# Editing a minibinder against a thermonuclease family protein

The target is a thermonuclease family protein from Enterobacteriaceae, or possibly one domain of it. The binding site combines exposed strands with neighboring helices, and the binder is an 84-residue miniprotein.

Target sequence: MIRIRLVDIDAPEKSQPFGQRAKQKLSELVKDANDVAVSSTGKDRYGRTLAKVYVKKCQPACLAYYVNAEMVKSGLAWAYRYHGKATSPTMEELESRAKQAKTGLWSLPDAVEPWRYRYEHKTQ

Starting binder sequence: MIVRAVVRGDEEMQEALRKGKDAELKPVDPKVDLEVLSMQQESDGRLIINLYPVEGSEVELRVGNLVYVFTAEPNREVIARRRR

Modelled complex:
Amino acid sequence: MIRIRLVDIDAPEKSQPFGQRAKQKLSELVKDANDVAVSSTGKDRYGRTLAKVYVKKCQPACLAYYVNAEMVKSGLAWAYRYHGKATSPTMEELESRAKQAKTGLWSLPDAVEPWRYRYEHKTQ
Amino acid sequence: MIVRAVVRGDEEMQEALRKGKDAELKPVDPKVDLEVLSMQQESDGRLIINLYPVEGSEVELRVGNLVYVFTAEPNREVIARRRR
Repeated sequence: MIRIRLVDIDAPEKSQPFGQRAKQKLSELVKDANDVAVSSTGKDRYGRTLAKVYVKKCQPACLAYYVNAEMVKSGLAWAYRYHGKATSPTMEELESRAKQAKTGLWSLPDAVEPWRYRYEHKTQ
Repeated sequence: MIVRAVVRGDEEMQEALRKGKDAELKPVDPKVDLEVLSMQQESDGRLIINLYPVEGSEVELRVGNLVYVFTAEPNREVIARRRR
């Protein structure tokens, strides 16, 4: 089984608030797809494959979308930041729109970013 | 800036899309970066395409063997112009 990380986004940890909802959303995005394309862009420091994921669904009219972007648009992931800068201006804009609409994670007054959650929960 | 383009093609494009032919997008100017966020076929024959960051740029739309060009303009229905 290949471990895949969606490039340019940062999803809540499994045990974190919205972690299970984010996992559920990802499953919903790929469920019953006519086509799923995975484009590898490298590996992260934990050996996970960094990838862009695209889905096409037809019933019979087709909808195609960028799964990574859908996660941020739905408020179920943050734009990934390296040294404080978003790695994708697209994800940063989608994140800003989700914040303004109070979508998903942004409906919580005290949502904790995944990198903060990981830091606070790595100590034994 | 994310642009929501509303694109209408001719009957030949609409028929190809109904038959499930793939639609592909690329910038006419290869120096322009183009990221396609989504493409939705509407029942009335329009394509709703969300793009980053190409306001005002020409985009090539290929549907099967058919080739069209449109200008990415927000909040306007744009008619794709046939190239082939």

All structures and outcomes here are a model's predictions, unverified by experiment.

In the starting design, the binder's third strand runs alongside target residues C62 to Y66, while its first and fourth strands meet the helix that begins at target P89. Each round edits the running best and is compared with it. Edits always refer to binder residues.

## Round 1: M1R/K21V/E35H/Q40F

On the third strand, binder E35 forms a salt bridge with target K52, rests against Y66 and hydrogen-bonds to T90, while binder Q40 lies against target L63. Binder M1 grazes target E93, and the loop residue K21 has no lasting contact. What happens when all four change?

Result: The variant ranks far worse, and the model cannot place it with confidence. Histidine lacks the negative charge that pairs with target K52, a plausible cost, but no edit is isolated.

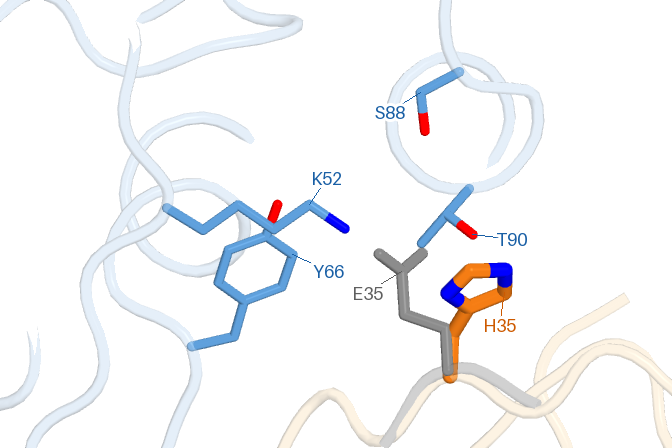
E35H near target K52, Y66 and T90, with the variant laid onto the earlier pose; close-ups show the old side chain in gray, the new one in orange and target residues in blue. These views use one predicted model apiece and draw its polar contacts as dashes; the text follows the consensus of the predictions, so the two can differ.

## Round 2: E35Q/V36I/M39L/Y52F

Binder E35 pairs with target K52, V36 brushes target Y66, and M39 shares backbone hydrogen bonding with target A64. On the fourth strand, binder Y52 sits against target P89 and T90. How do four chemically similar replacements fare?

Result: They are predicted to weaken binding greatly, leaving no reliable pose. Similar shapes can hide chemical losses: E35Q removes a charge and Y52F a hydroxyl. Any of the four edits could contribute.

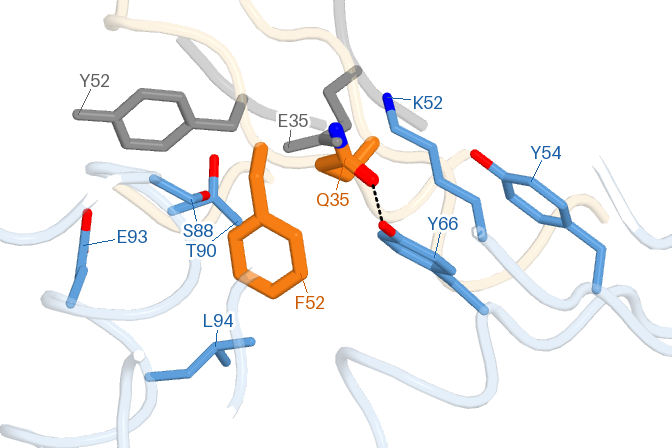
E35Q and Y52F with target K52, Y66, T90 and E93.

## Round 3: M1I/L37E/M39L/Q41D

Binder L37, M39 and Q41 pair through their backbones with target Y66, A64 and C62, respectively. L37 also leans on target T90, Q41 leans on C62, and M1 just reaches E93. What follows from these edits, two of which add acids?

Result: The set is computed to be strongly unfavorable, and its placement is uncertain. L37E puts a charge where a nonpolar side chain meets the target, which may be costly, though the other edits cloud the cause.

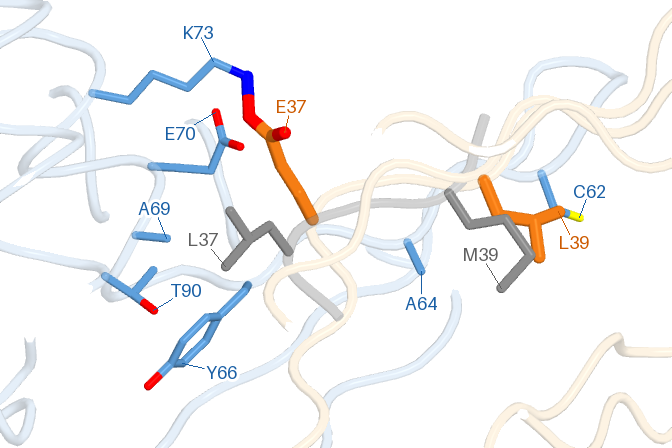
L37E and M39L with target A64, Y66, E70 and T90.

## Round 4: Q40K

Binder Q40 rests on target L63. What does a positively charged side chain do here?

Result: The ranking is essentially unchanged, so the starting design stays. K40 still lies against L63, probably because the hydrocarbon stem of lysine can stand in for that of glutamine.

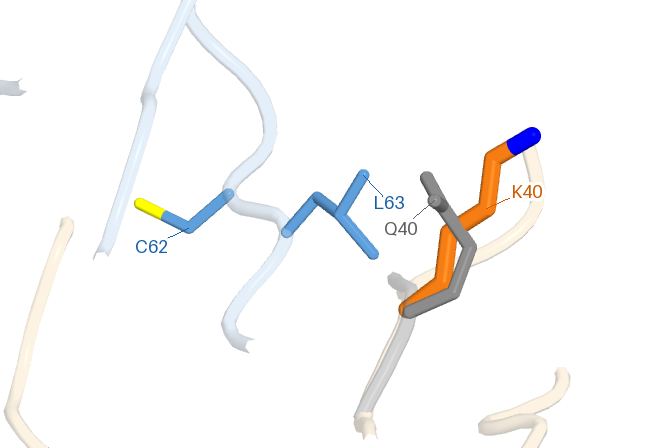
Q40K beside target C62 and L63.

## Round 5: Q40E

The same binder glutamine, against target L63, now becomes an acid of similar shape. How does that compare?

Result: Q40E ranks worse. E40 only skims target L63 and Y65, and binder Q41 loses its backbone hydrogen bond with target C62. A negative charge here may unsettle the end of the strand pairing.

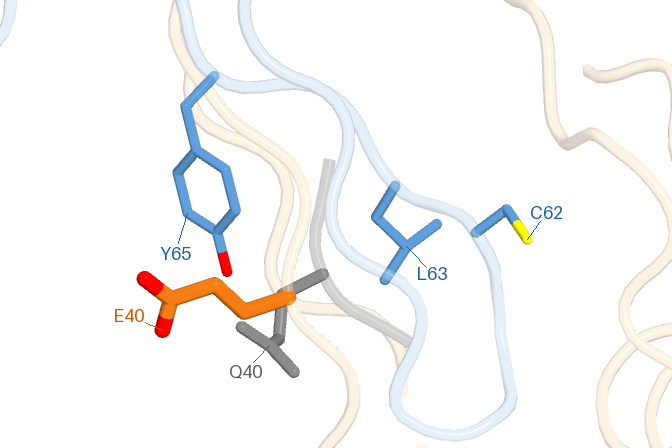
Q40E beside target C62, L63 and Y65.

## Round 6: I2T/E35W/S38T/Q41H

Binder I2, on the first strand, nestles against target E93, L94 and R97, and its backbone hydrogen-bonds to E93. Binder E35 pairs with target K52, S38 touches Y65, and Q41 meets C62. What is the effect of replacing them together?

Result: Predicted binding weakens sharply, and no convincing complex emerges. Threonine offers the helix less nonpolar surface, and tryptophan cannot form a salt bridge. Either might matter, but their effects cannot be separated from the rest.

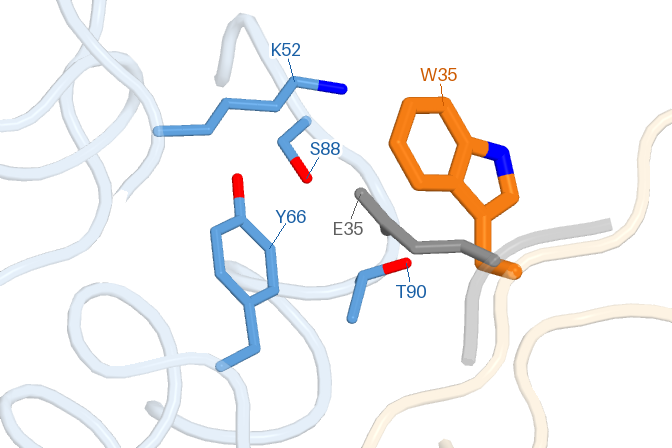
E35W near target K52, Y66 and T90, with the variant laid onto the earlier pose.

## Round 7: L37F

Binder L37 pairs with the backbone of target Y66 and sets its side chain against T90. How does a larger nonpolar residue fare?

Result: This single edit is computed to be highly unfavorable, with no dependable pose. The likely reason is fit: a rigid ring may be too bulky for the space where the target's strand and helix meet.

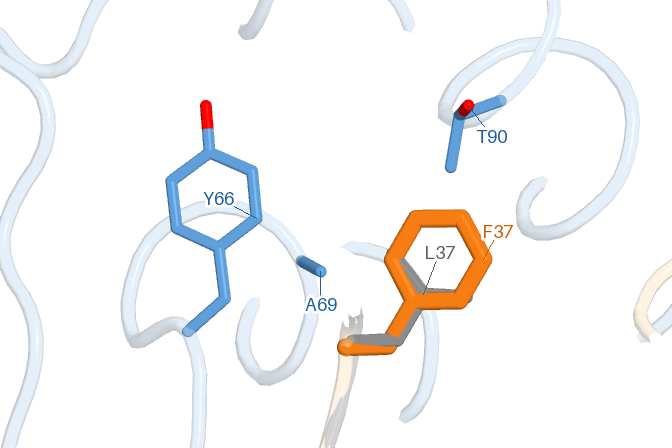
L37F near target Y66, A69 and T90, with the variant laid onto the earlier pose.

## Round 8: V67T

Binder V67, on the sixth strand, makes no steady contact with the target. What happens when one of its methyl groups becomes a hydroxyl?

Result: V67T ranks better and becomes the running best. T67 also stays clear of the target, and binder E35 loses its hydrogen bond to target T90. The contacts do not explain the gain, which may arise within the binder's own fold.

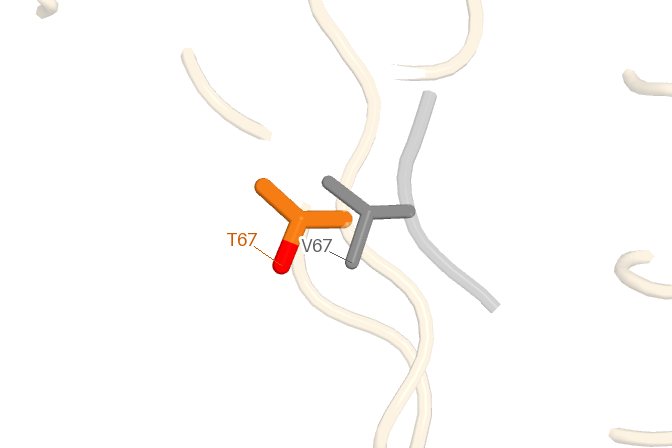
V67T, with no target residue close enough to be drawn.

## Round 9: I2H/E35M/L37V/Q40W

In the running best, binder I2 contacts target E93, L94 and R97, E35 pairs with K52, and L37 touches T90 and L94. Binder Q40 lies on target L63 and hydrogen-bonds to the backbone of C62. What comes of changing all four?

Result: The design ranks much worse and cannot be docked with confidence. Losing the acid at 35 and reshaping the side chains that face the helix are possible causes, none of them isolated.

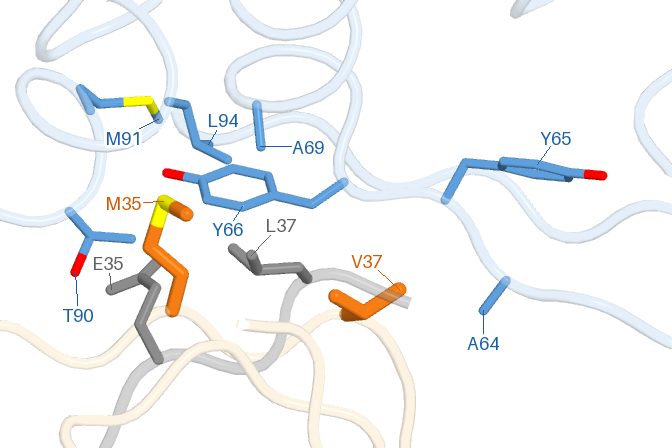
L37V and E35M with target Y66, T90 and L94.

## Round 10: I2Q/E35Q/L37N/S38A

Binder I2 and L37 both touch target L94, E35 bridges to K52, and S38 rests on Y65. How does the design respond to three amides and an alanine?

Result: These edits are predicted to weaken binding severely, and the binder finds no clear position. Polar amides probably cover L94 poorly, but the simultaneous changes at 35 and 38 leave the cause open.

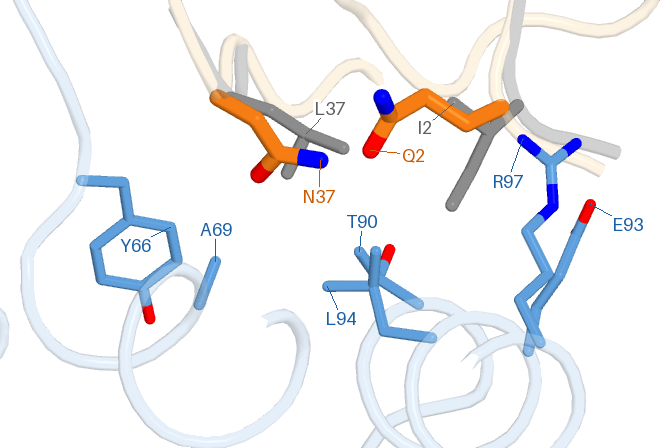
L37N and I2Q near target Y66, T90, L94 and R97, with the variant laid onto the earlier pose.

## Round 11: M39R

Binder M39 meets the target through backbone hydrogen bonding with A64. What does arginine do at this position?

Result: In this design, M39R is computed to be very unfavorable, and no trustworthy pose remains. The backbone contact does not explain why. A side chain might influence the pairing indirectly, in a way that depends on its neighbors.

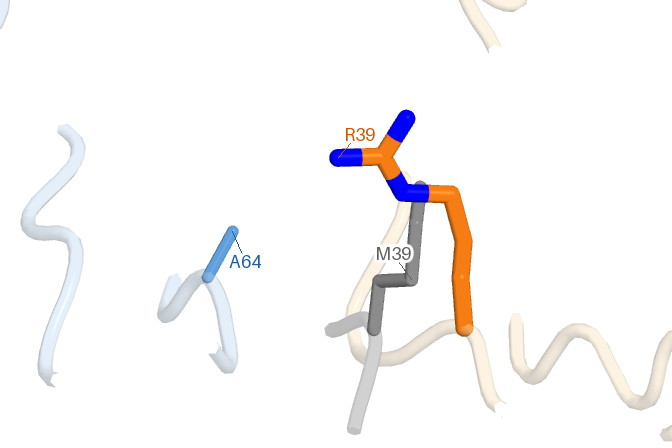
M39R beside target A64.

## Round 12: D22Y/S38R/M39I/Q40A

Binder D22, in a loop, forms a salt bridge with target K56. Along the third strand, S38 touches target Y65, M39 pairs with A64, and Q40 contacts C62 and L63. What is the net effect of these replacements?

Result: The variant ranks about level, so the running best stays. Y22 lies against target D35 and K56. R38 rests on target L63 and forms a salt bridge with E70, though it comes near the like-charged K73. I39 keeps the backbone pairing, A40 makes only faint contact, and binder E35 regains its hydrogen bond to target T90. Gains and losses may be canceling out.

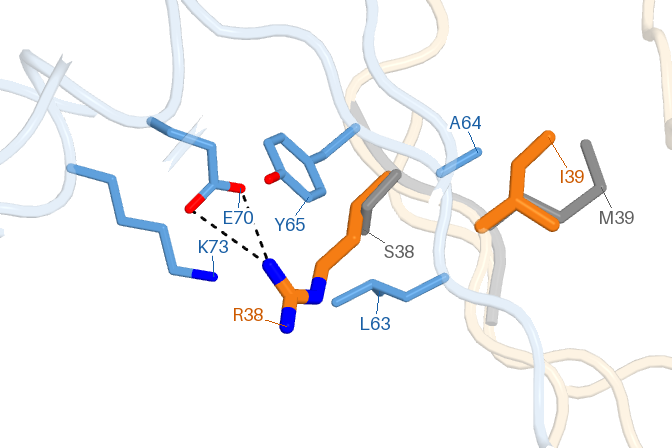
S38R and M39I with target L63, A64, E70 and K73.

## Round 13: A5T/S38R/Q41E/N50E

Binder S38 touches target Y65, and Q41 pairs with the backbone of C62. Binder A5 and N50, on the first and fourth strands, have no stable target contacts. How does this combination fare?

Result: It is predicted to strengthen binding, and all four edits join V67T in the running best. E50 forms a salt bridge with target K73, while R38 lies on L63, again close to K73. E41 keeps the backbone bond and rests against C62, and T5 makes no steady contact. The acid at 50 may offset repulsion between the two positive side chains, although no variant tests it alone.

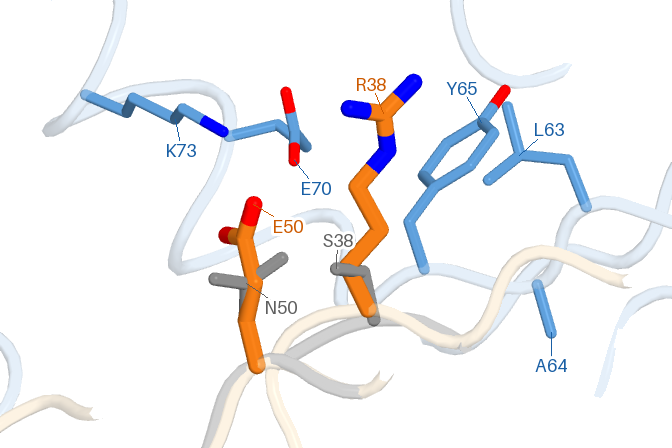
S38R and N50E with target L63, E70 and K73.

## Round 14: R38F

Binder R38 lies against target L63, with its positive charge close to K73. What happens with an uncharged aromatic ring instead?

Result: R38F ranks far worse. F38 still touches L63 and the like-charge pairing is gone, so the contacts alone do not account for the drop. With target E70 and K73 nearby, this spot may suit polar residues such as serine and arginine better.

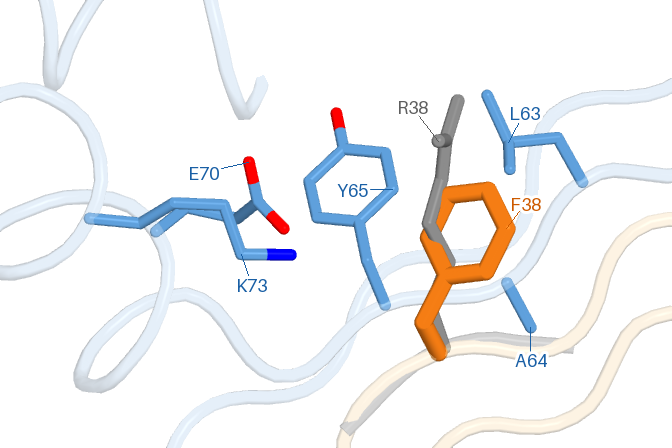
R38F with target L63, Y65, E70 and K73.

## Round 15: M39R/Q40A/P53T/T67R

Binder M39 pairs with the backbone of target A64, and Q40 rests on L63. Binder P53, on the fourth strand, and T67 make no lasting contact. What do these edits do together?

Result: The set is computed to be favorable and is carried forward as the running best. R39 keeps the backbone pairing despite approaching the positive target K56, and A40 only brushes C62 and L63. T53 and R67 stay off the interface, and binder I2 loses a backbone hydrogen bond to target R97.

These contacts offer no clear reason for the gain. Replacing proline restores a backbone NH and might steady the binder's sheet, but that edit is not isolated. M39R fares very poorly alone in round 11, so its effect appears to depend on the surrounding sequence.

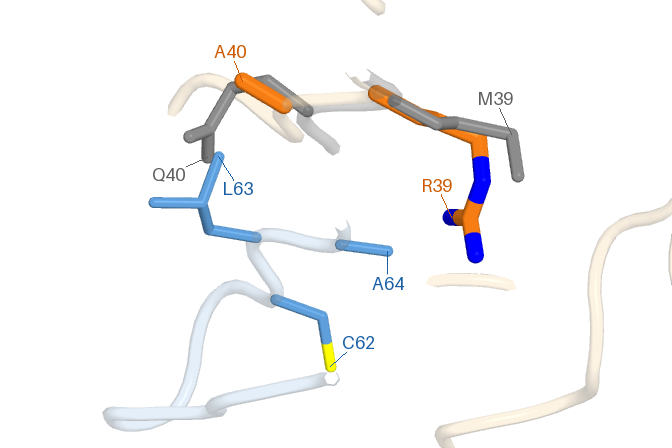
M39R and Q40A with target C62, L63 and A64.

## Round 16: I2F

Binder I2 sits against target E93, L94 and R97, with a backbone hydrogen bond to E93. How does phenylalanine compare?

Result: I2F is predicted to weaken binding. F2 touches the same residues but loses the hydrogen bond, and both binder E35 and L37 lose their grip on target T90. The larger ring may nudge the binder away from the helix.

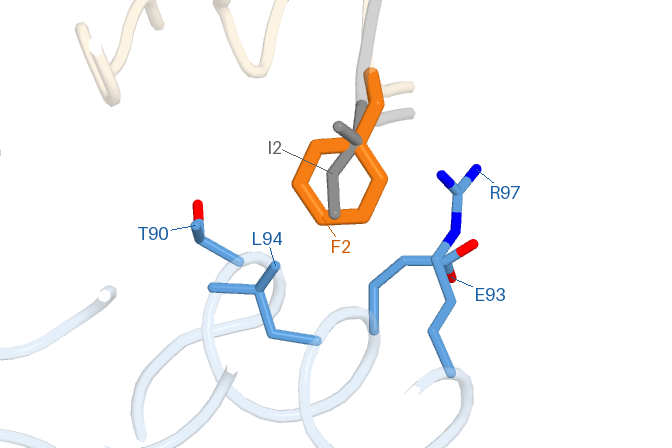
I2F with target T90, E93, L94 and R97.

## Round 17: R76K

Binder R76, on the seventh strand, has no consistent contact with the target. What does exchanging one basic residue for another do?

Result: The edit is computed to be roughly neutral and is not kept. K76 likewise makes no steady contact and retains the charge, which probably explains why little changes.

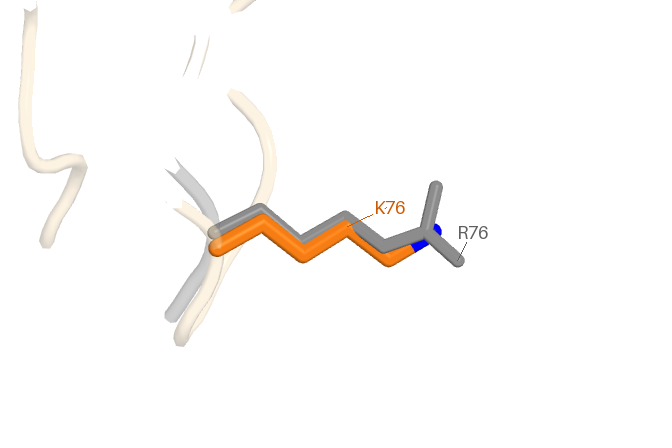
R76K, with no target residue near enough to be drawn.

## The final design

The overall best is the design from round 15, which carries A5T/S38R/M39R/Q40A/Q41E/N50E/P53T/V67R relative to the start. It ranks far better than the starting design, and its interface is predicted with confidence.

Final binder sequence: MIVRTVVRGDEEMQEALRKGKDAELKPVDPKVDLEVLRRAEESDGRLIIELYTVEGSEVELRVGNLRYVFTAEPNREVIARRRR

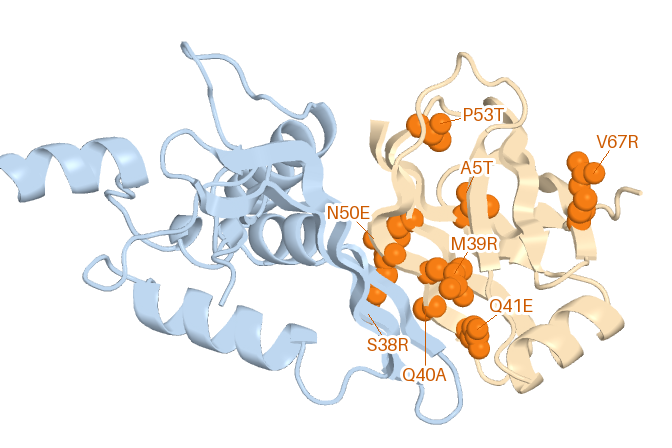
The whole final complex, with the target in pale blue, the binder in pale orange and side chains that differ from the start as orange spheres.

## What this target wants from a binder

The predictions favor a strand that pairs with the target's exposed edge, joining the backbones of binder positions 37, 39 and 41 to target Y66, A64 and C62. Against the helix, they favor medium-sized aliphatic side chains: binder I2 on target E93, L94 and R97, and L37 on T90. Binder Y52 adds contact with target P89, T90 and E93, though it is never edited alone.

The favored design also sets acids opposite target lysines, with binder E35 at K52 and E50 at K73. Every variant that replaces E35 ranks far worse, but always alongside other edits. Position 38 appears to suit a polar side chain, with arginine reaching target L63. Position 40 tolerates glutamine, lysine or, in combination, alanine.

The predictions argue against phenylalanine at binder positions 2, 37 and 38, and against glutamate at 40. Arginine at 39 is tolerated only in combination with other edits. Positions away from the interface also deserve attention, since an edit at 67 improves the ranking without any steady contact with the target.